# Designing a minibinder for a Rozella allomycis primase/polymerase

Our target is the DNA-directed primase/polymerase protein from Rozella allomycis.

Target sequence: MSNSKRPLVKPSAIELFQLKKLRADITWQGSLKTCLKSALDILDDALIIGREVNSSGARKFGATNLETFYNYYSSLSAENKTCYEIIRKGCPVKFYLDIDCVYDSVNDTFKELVTPDKVVSSLNWYLTEILKSMGIITAERIVDNVIVLDACSPEKFSLHLIYPDIVFPSIEHCMALVRWLINLLYEVEYPIYENDGLTGQGVHNILSKTGRMPLLIPYRDVEDLHFLFDVAVYNANQNFMEI

Starting minibinder: MKRFPVRFRNSRDLEKMLEYAERRRITDSNRFMRKILDLLIEFLKELLELDKENEEWIYVYDGGGRWRRIRR

In silico complex, binder last:
């Protein structure tokens, strides 16, 4: 039995023009070296982006700011969101989180209830409590400035989050905060599941008891919890993070 | 918009944050908050260690739903 191929959806002329304009707002270089030299001159908060230009692996590099990149990235279809951020060793790193969850791997209640806003609201609550416990009185303002890069598709829930107002000296510090956050999730959310089982009812119970979307989600096929964070992105030997 | 970021740039800032969390830990009578502060204190100590050395550790999933680090 042969499956019919789906036709490739081509952007309209208006969509193509808008994409070309947004892409042109970033100065793209053929080499990373040239791109990094341009960033030294202009930006304390420079965002260094790599993108693939075609299937052959040719790449362009751009130094930009978060607002300009957000507008460009948001204009891309999910299949074309192939950008990555270059994170240089020895430079300060804005705290970032990679959220990735294939819907078929977890309990169906997650897909029924989840939205980006609910997940970000939950994360911001946890981060606010962390920062307040460190004596940082401006915590809500700090986390409210999060940048949400939405890569969701029908098959998966996928976000890349950048907190520009939480800055660490290295990727390893970012990884440490993520590990601590996972431990905190297990102190807050796990006991609710333990009482009622690792089921979709537990997702509803956490939402009703806390008003927040759970960040530990029951797997579909095993008796365990999936944490939404992708920890593999914090490889200390890499100079980049896929967005 | 004007922003005032928190920066974890050096050991002195981390030590002040650790000192604040430790004082909170001593004085807070709420059992749940004490557990959260214990976790936060371990986090800040990890950040201070990251500033001091490149000691190799592995991270293992604790069957109780936590990631923990142990020395290789």
């Amino acid at each position: 039995m042969s499956n019919s191929k789906r036709p490739l959806v081509k952007p309209s002329a208006i969509e193509l023009f808008q994409l070309k304009k947004l892409r042109a707002d970033i100065t793209w270089q053929g080499s990373l070296k040239t791109c990094l030299k341009s960033a030294l001159d202009i930006l304390d908060d420079a965002l260094i982006i790599g993108r693939e230009v075609n299937s052959s692996g040719a790449r362009k590099f751009g130094a930009t700011n978060l607002e300009t990149f957000y507008n460009y990235y948001s204009s891309l279809s999910a299949e074309n969101k192939t950008c990555y951020e270059i994170i240089r060793k020895g430079c300060p790193v804005k705290f970032y989180l990679d959220i990735d969850c294939v819907y078929d791997s977890v309990n169906d209640t997650f897909k029924e209830l989840v939205t980006p806003d609910k997940v970000v609201s939950s994360l911001n609550w946890y981060l606010t409590e962390i920062l307040k416990s460190m004596g940082i009185i401006t915590a809500e303002r700090i986390v409210d400035n999060v940048i949400v890069l939405d890569a969701c598709s029908p098959e998966k829930f996928s976000l890349h989050l950048i907190y520009p107002d939480i800055v660490f000296p290295s990727i390893e510090h970012c990884m440490a905060l993520v590990r601590w956050l996972i431990n905190l999730l297990y102190e807050v959310e796990y006991p609710i599941y333990e009482n009622d089982g690792l089921t979709g009812q537990g997702v509803h119970n956490i939402l009703s008891k806390t008003g927040r979307m759970p960040l530990l989600i029951p797997y579909r096929d095993v008796e365990d919890l999936h944490f939404l964070f992708d920890v593999a992105v914090y490889n200390a030997n890499q100079n980049f993070m896929e967005i | 918009m004007k922003r005032f970021p928190v920066r974890f740039r050096n050991s002195r800032d981390l030590e002040k944050m650790l000192e604040y969390a430790e004082r909170r830990r001593i004085t807070d009578s709420n059992r749940f908050m004490r557990k959260i502060l214990d976790l936060l204190i371990e986090f800040l100590k990890e950040l201070l260690e990251l500033d001091k050395e490149n000691e190799e550790w592995i991270y293992v999933y604790d069957g109780g739903g936590r990631w923990r680090r142990i020395r290789r």

Every structure and binding effect here is a computed estimate, which experiments would still have to confirm.

## The binder's N-terminal loop and second helix

In round 1, introduce R7L and L47M into the binder and what you get is no real shift in predicted binding. The first replacement removes a positive charge from the N-terminal loop, and the second puts a more flexible hydrophobic side chain on helix 2. Neither the starting design nor this variant settles into a reliable position on the target, so we have no contacts to compare. We keep the starting design.

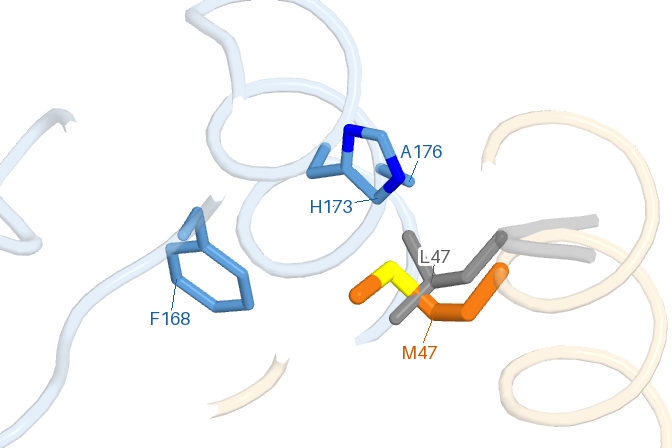
L47M is shown with target F168, H173 and A176, with the old side chain gray, the new one orange and target residues blue, as in all the close-ups. The close-ups each come from a single predicted structure, whose polar contacts are dashed; the description keeps to bonds found in a majority of the models.

What round 2's K2R and F43M variant does to predicted binding, relative to the best design so far, is essentially nothing. Arginine preserves the positive charge near the binder's N terminus, while methionine takes the place of an aromatic ring on helix 2. The placement remains uncertain, and neither replacement is kept.

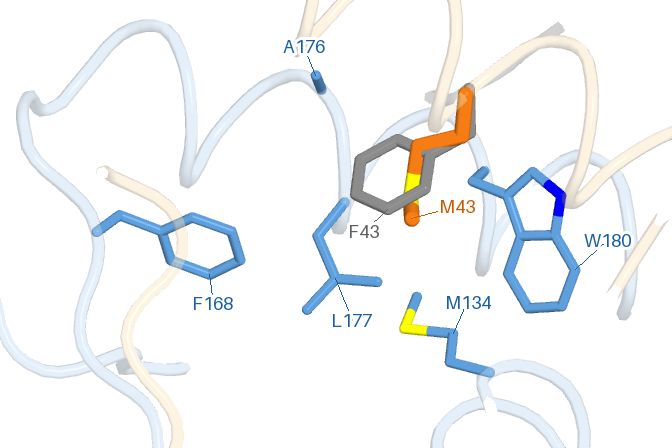
F43M is shown with target M134, F168, A176, L177 and W180.

For E42Q, in round 3, predicted binding to the target is steady. Glutamine has about the same shape as glutamate, so this replacement mainly removes a negative charge from helix 2. On its own, that does not give the binder a well-defined place on the target, and we stay with the start.

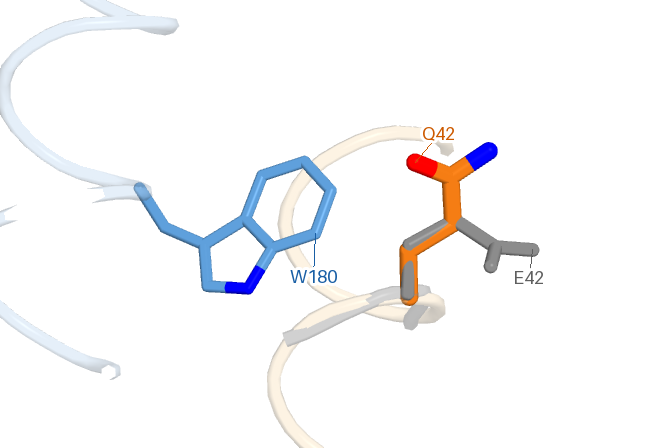
E42Q is shown with target W180.

The way I see it, round 4's pairing of F32L and L50I is a non-event for modelled binding. Both positions, at opposite ends of helix 2, stay hydrophobic, with one losing its ring and the other branching closer to the backbone. We still cannot trust any contacts, and both replacements are set aside.

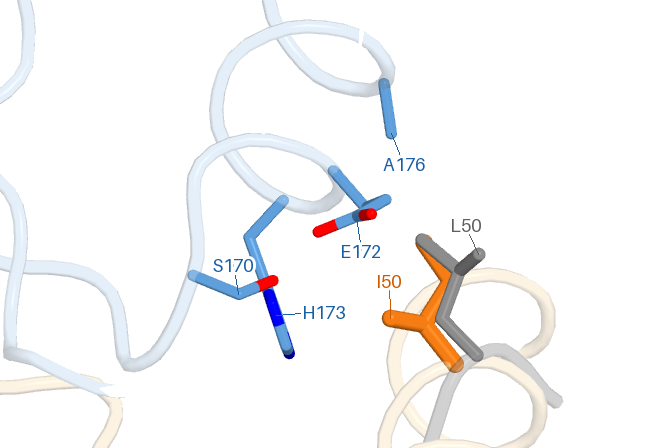
L50I is shown with target S170, E172, H173 and A176.

In round 5, introduce V6P and F8K and what you get is a decline in predicted binding. In the binder's N-terminal loop, proline removes a backbone hydrogen-bond donor, and lysine puts a charge where an aromatic ring was. Either might make the loop a poorer partner, but with both complexes uncertain, that is only an inference. The starting design stands.

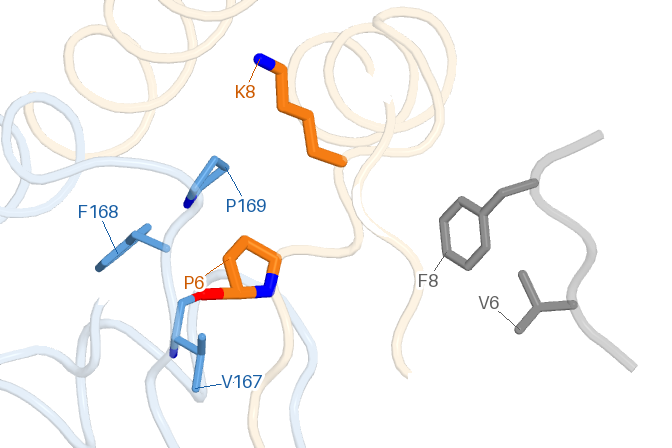
V6P and F8K are shown with target V167, F168 and P169, with the old binder laid onto the new pose.

In round 6, M1E does essentially nothing to computed binding. It makes the binder's first residue acidic, and chain ends often tolerate such changes. The model places the binder no more convincingly than before, so we leave M1 as it is.

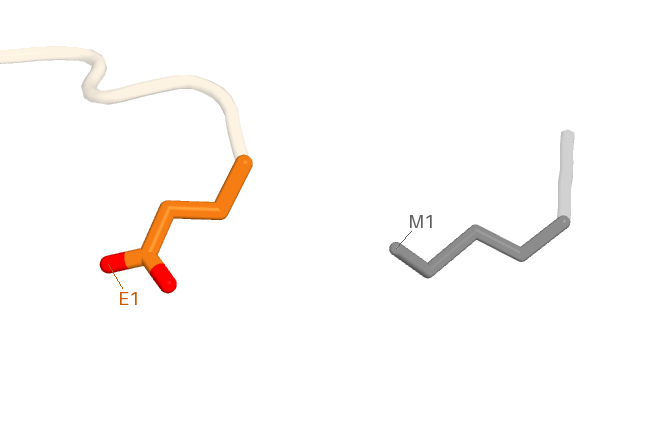
M1E is shown with the old binder laid onto the new pose, and no target residue is close enough to draw.

For E46Y, in round 7, expected binding holds steady. Helix 2 trades a negative charge for a large aromatic side chain, but neither version has a dependable arrangement on the target. That tells us little about what this position would prefer in a settled interface. We keep the glutamate.

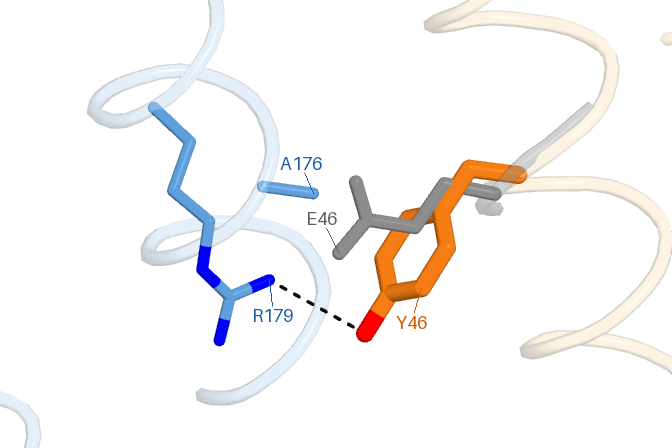
E46Y is shown with target A176 and R179.

As I see it, F32N in round 8 is a non-event for predicted binding. This position on helix 2 has now held phenylalanine, leucine and a small polar asparagine, with similar outcomes and an unresolved complex each time. The start remains the best design so far.

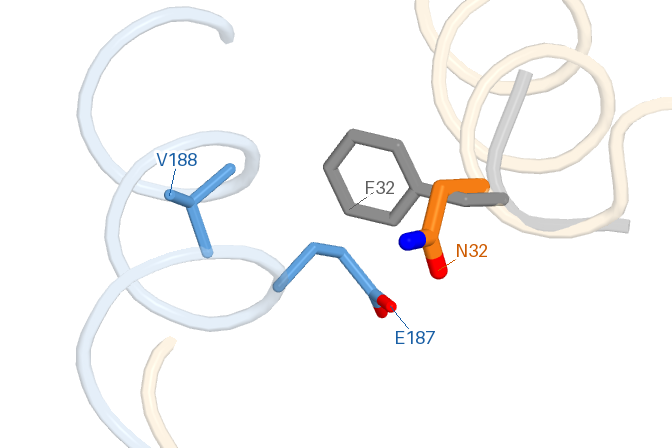
F32N is shown with target E187 and V188.

## The middle of helix 2

In round 9, introduce L40A and E42Q and what you get is a large improvement in predicted binding. Where we had no trustworthy contacts, we now have a defined interface. Binder A40 rests against target M134, and binder Q42 lies against the ring of target W180.

Remember that E42Q alone changed little in round 3, so adding L40A is what makes the difference here. My inference is that leucine crowds target M134, while alanine, small and well suited to a helix, lets the surfaces close up. We have not seen L40A alone, so it may still need the neutral glutamine. Both replacements go forward.

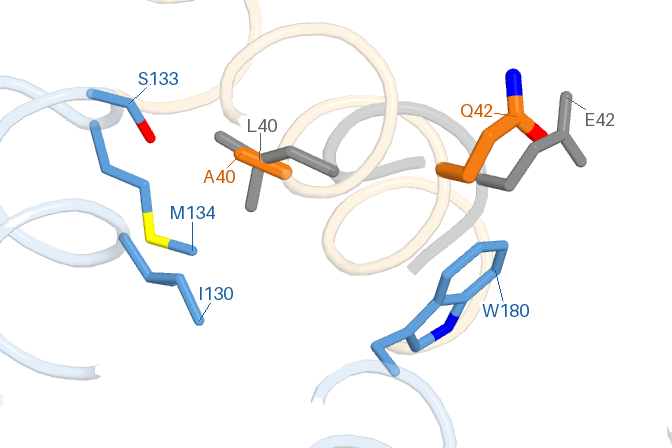
L40A and E42Q are shown with target I130, S133, M134 and W180.

## The loop after helix 2

What N54G does to predicted binding in round 10 is improve it. This binder residue sits in the loop between helix 2 and strand 1, and neither asparagine nor glycine makes lasting contact with the target, so the contacts do not explain the gain. Glycine can adopt backbone angles that are difficult for other residues, which may help the chain turn. We carry N54G forward with L40A and E42Q.

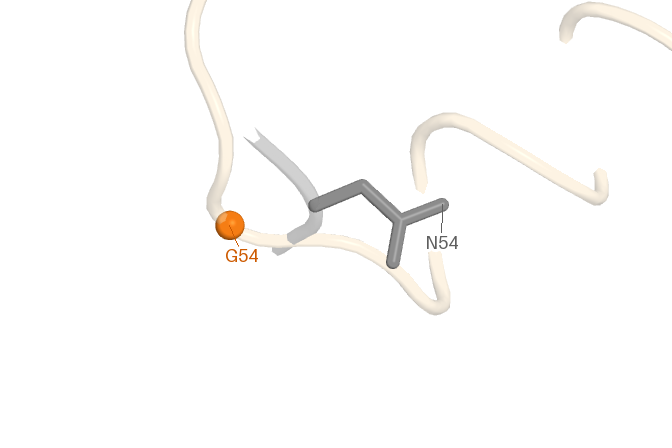
N54G is shown, with no target residue close enough to draw.

## Around target D165, W180 and F227

For P5Q with Q42N, in round 11, modelled binding is steady. Binder P5 sits against target D165, and glutamine keeps that contact while adding a hydrogen bond to the backbone of target P164. Binder F4 also comes to touch target T138. On helix 2, the shorter N42 still reaches target W180. The extra contacts bring no clear net benefit, so the best design so far stays as it is.

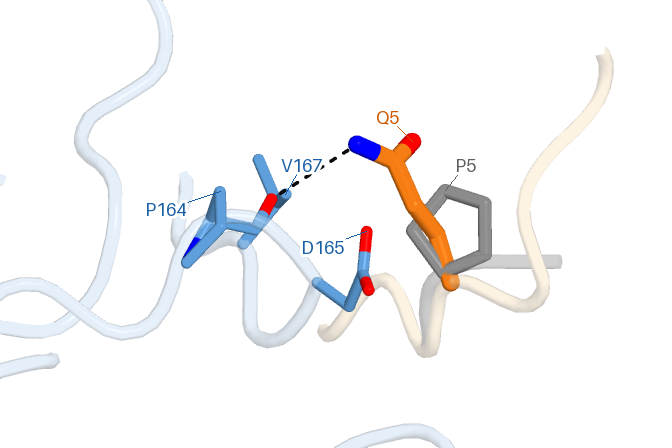
P5Q is shown with target P164, D165 and V167.

The way I see it, round 12's combination of R3K and Y61H is a loss for predicted binding. Binder R3 forms a salt bridge with target D165, which lysine fails to maintain despite having the same charge. On strand 1, binder Y61 lies against target F227, whereas the smaller histidine only grazes it. Arginine's reach and tyrosine's broader ring may both matter, but we cannot divide the loss between them. Neither replacement is kept.

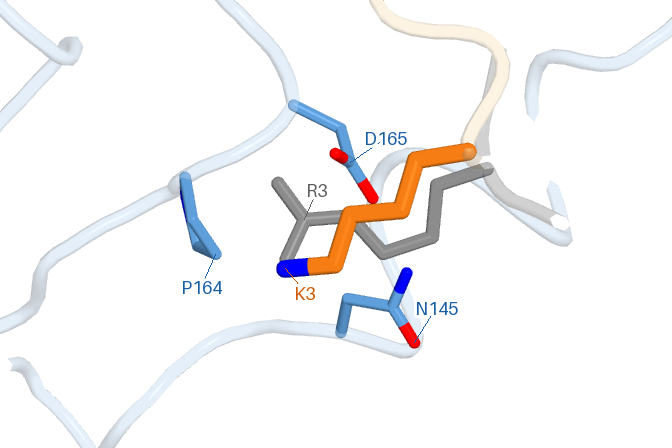
R3K is shown with target N145, P164 and D165.

## The binder's first strand

In round 13, introduce W57I and Y59P and what you get is a steep decline in predicted binding. Position 57 has no persistent target contact with either side chain. Binder Y59, however, lies against target R179, and proline gives up that contact.

The changes spread to helix 2. Binder L39 and A40 lose target I130 and M134 respectively, and binder K35 loses its hydrogen bond to the backbone of target E187. New contacts, binder L39 with target N183 and binder E46 with target A176, evidently do not compensate. We discard the pair.

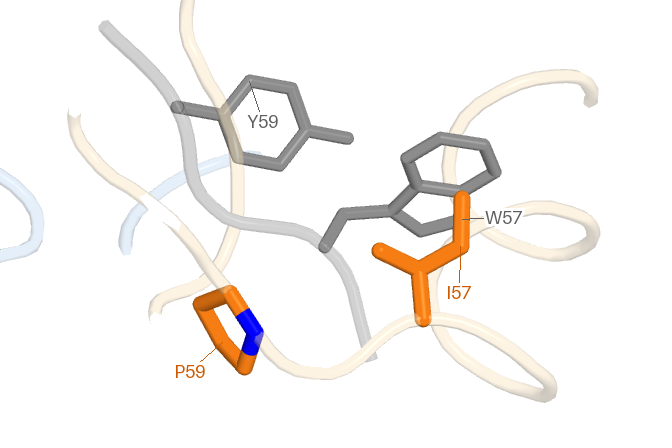
W57I and Y59P are shown with the old binder laid onto the new pose, and no target residue is close enough to draw.

What round 14's Y59P and V60F variant does to computed binding is reduce it sharply. The contact with target R179 disappears again, and neither valine nor phenylalanine at binder position 60 holds on to the target. Binder M17 loses target I136, binder L39 moves from target I130 to N183, and binder K35 trades its backbone hydrogen bond with target E187 for a salt bridge.

Y59P is the common suspect in these two rounds, since proline removes the aromatic ring and disrupts a strand's hydrogen bonding. It never appears alone, though, so that remains an inference. This pair is dropped too.

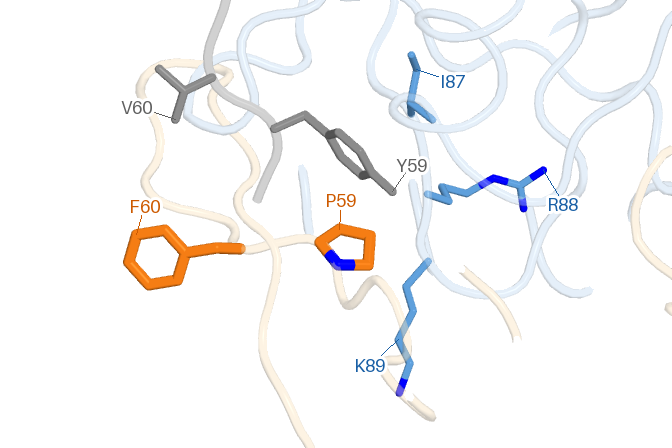
Y59P and V60F are shown with target I87, R88 and K89, with the old binder laid onto the new pose.

## The end of helix 2 and the stretch beyond

For E46P, in round 15, predicted binding is far lower. Binder E46 makes a salt bridge with target R179 and a hydrogen bond with target W180. Proline makes neither, and the whole binder shifts. Binder F8 loses target L131, binder M17 loses target I136, and binder A40 now meets target W180. Binder K35 again swaps its hydrogen bond to the backbone of target E187 for a salt bridge.

Proline probably distorts the helix as well as removing the charge. Tyrosine made little difference here in round 7, but that design had no settled interface to lose. We keep E46.

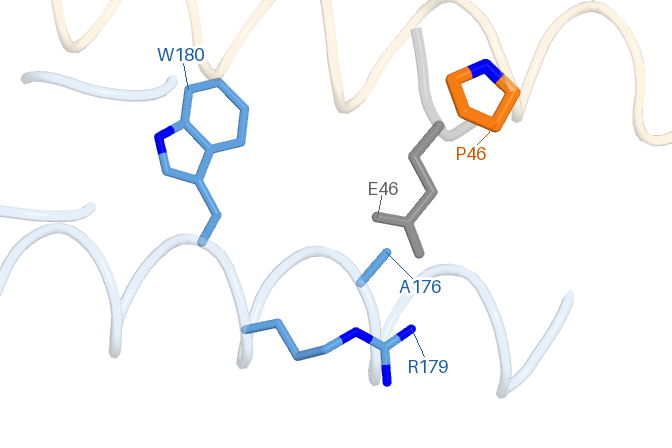
E46P is shown with target A176, R179 and W180.

As I see it, round 16's E55A with E56L is a large loss for predicted binding. Neither loop position has a stable target contact before or after, so local contacts do not explain it. Elsewhere, binder M17 loses target I136, binder I36 loses target I130, and binder K35 loses its hydrogen bond to target E187, while binder L39 gains target N183. Perhaps removing these charges changes how the loop folds or how the binder sits. Both glutamates stay.

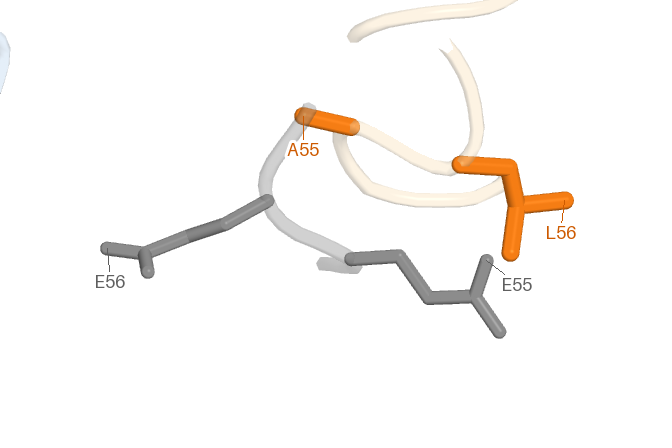
E55A and E56L are shown, with no target residue close enough to draw.

In round 17, introduce D51N and I58L and what you get is no appreciable shift in predicted binding. At the end of helix 2, asparagine preserves aspartate's hydrogen bond to target H173, suggesting that this bond does not need a charge. On strand 1, leucine just brushes target N235, where isoleucine had no regular contact. Binder E55 and R72 also reach target E172, the latter through a salt bridge, without a clear overall gain. Neither replacement goes forward.

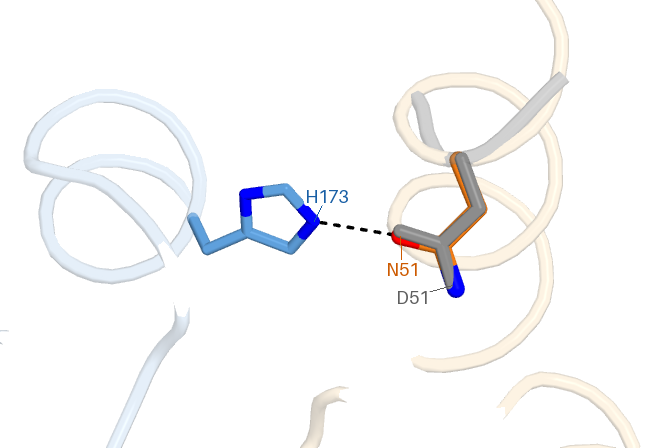
D51N is shown with target H173.

## The whole interface

The best design overall comes from round 10 and carries L40A, E42Q and N54G. Its predicted binding is far better than the start's, and its interface is modelled with confidence.

Final minibinder: MKRFPVRFRNSRDLEKMLEYAERRRITDSNRFMRKILDLAIQFLKELLELDKEGEEWIYVYDGGGRWRRIRR

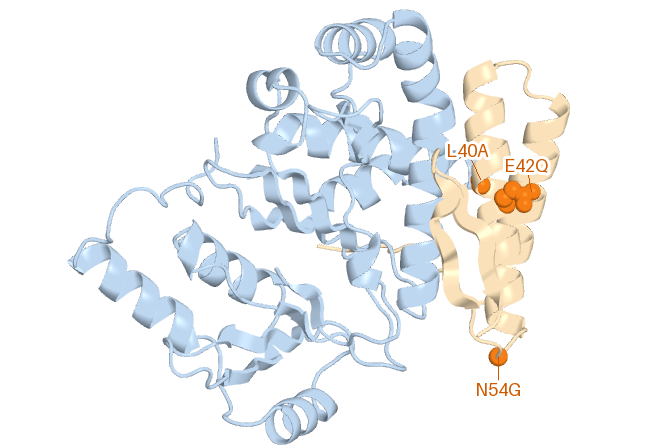
The final complex is shown with the target pale blue, the binder pale orange and the side chains that differ from the start as orange spheres.

So what does this target want? The predictions favor a hydrophobic helix face, with binder I36, L39, F43, L44 and L47 covering target I130, M134, F168, W180 and L184. Beside target M134, they favor a small alanine at binder position 40, together with a neutral amide at 42 against target W180. Binder M17 and Y20 extend that coverage from helix 1. Binder V6 and F8 add hydrophobic packing and pair their backbones with the target at D165 and V167.

Around this core, the predictions favor keeping binder R3 for target D165, binder E46 for target R179 and W180, and a hydrogen-bonding side chain at 51 for target H173. They also favor aromatic rings at binder 59 and 61, against target R179 and F227, although the evidence for these and for R3 comes from paired replacements.

Away from the contacts, the predictions favor glycine at binder position 54 and leaving the acidic pair at 55 and 56 in place. They argue against proline at 46, and probably at 6 and 59, and against assuming that an extra contact means stronger predicted binding.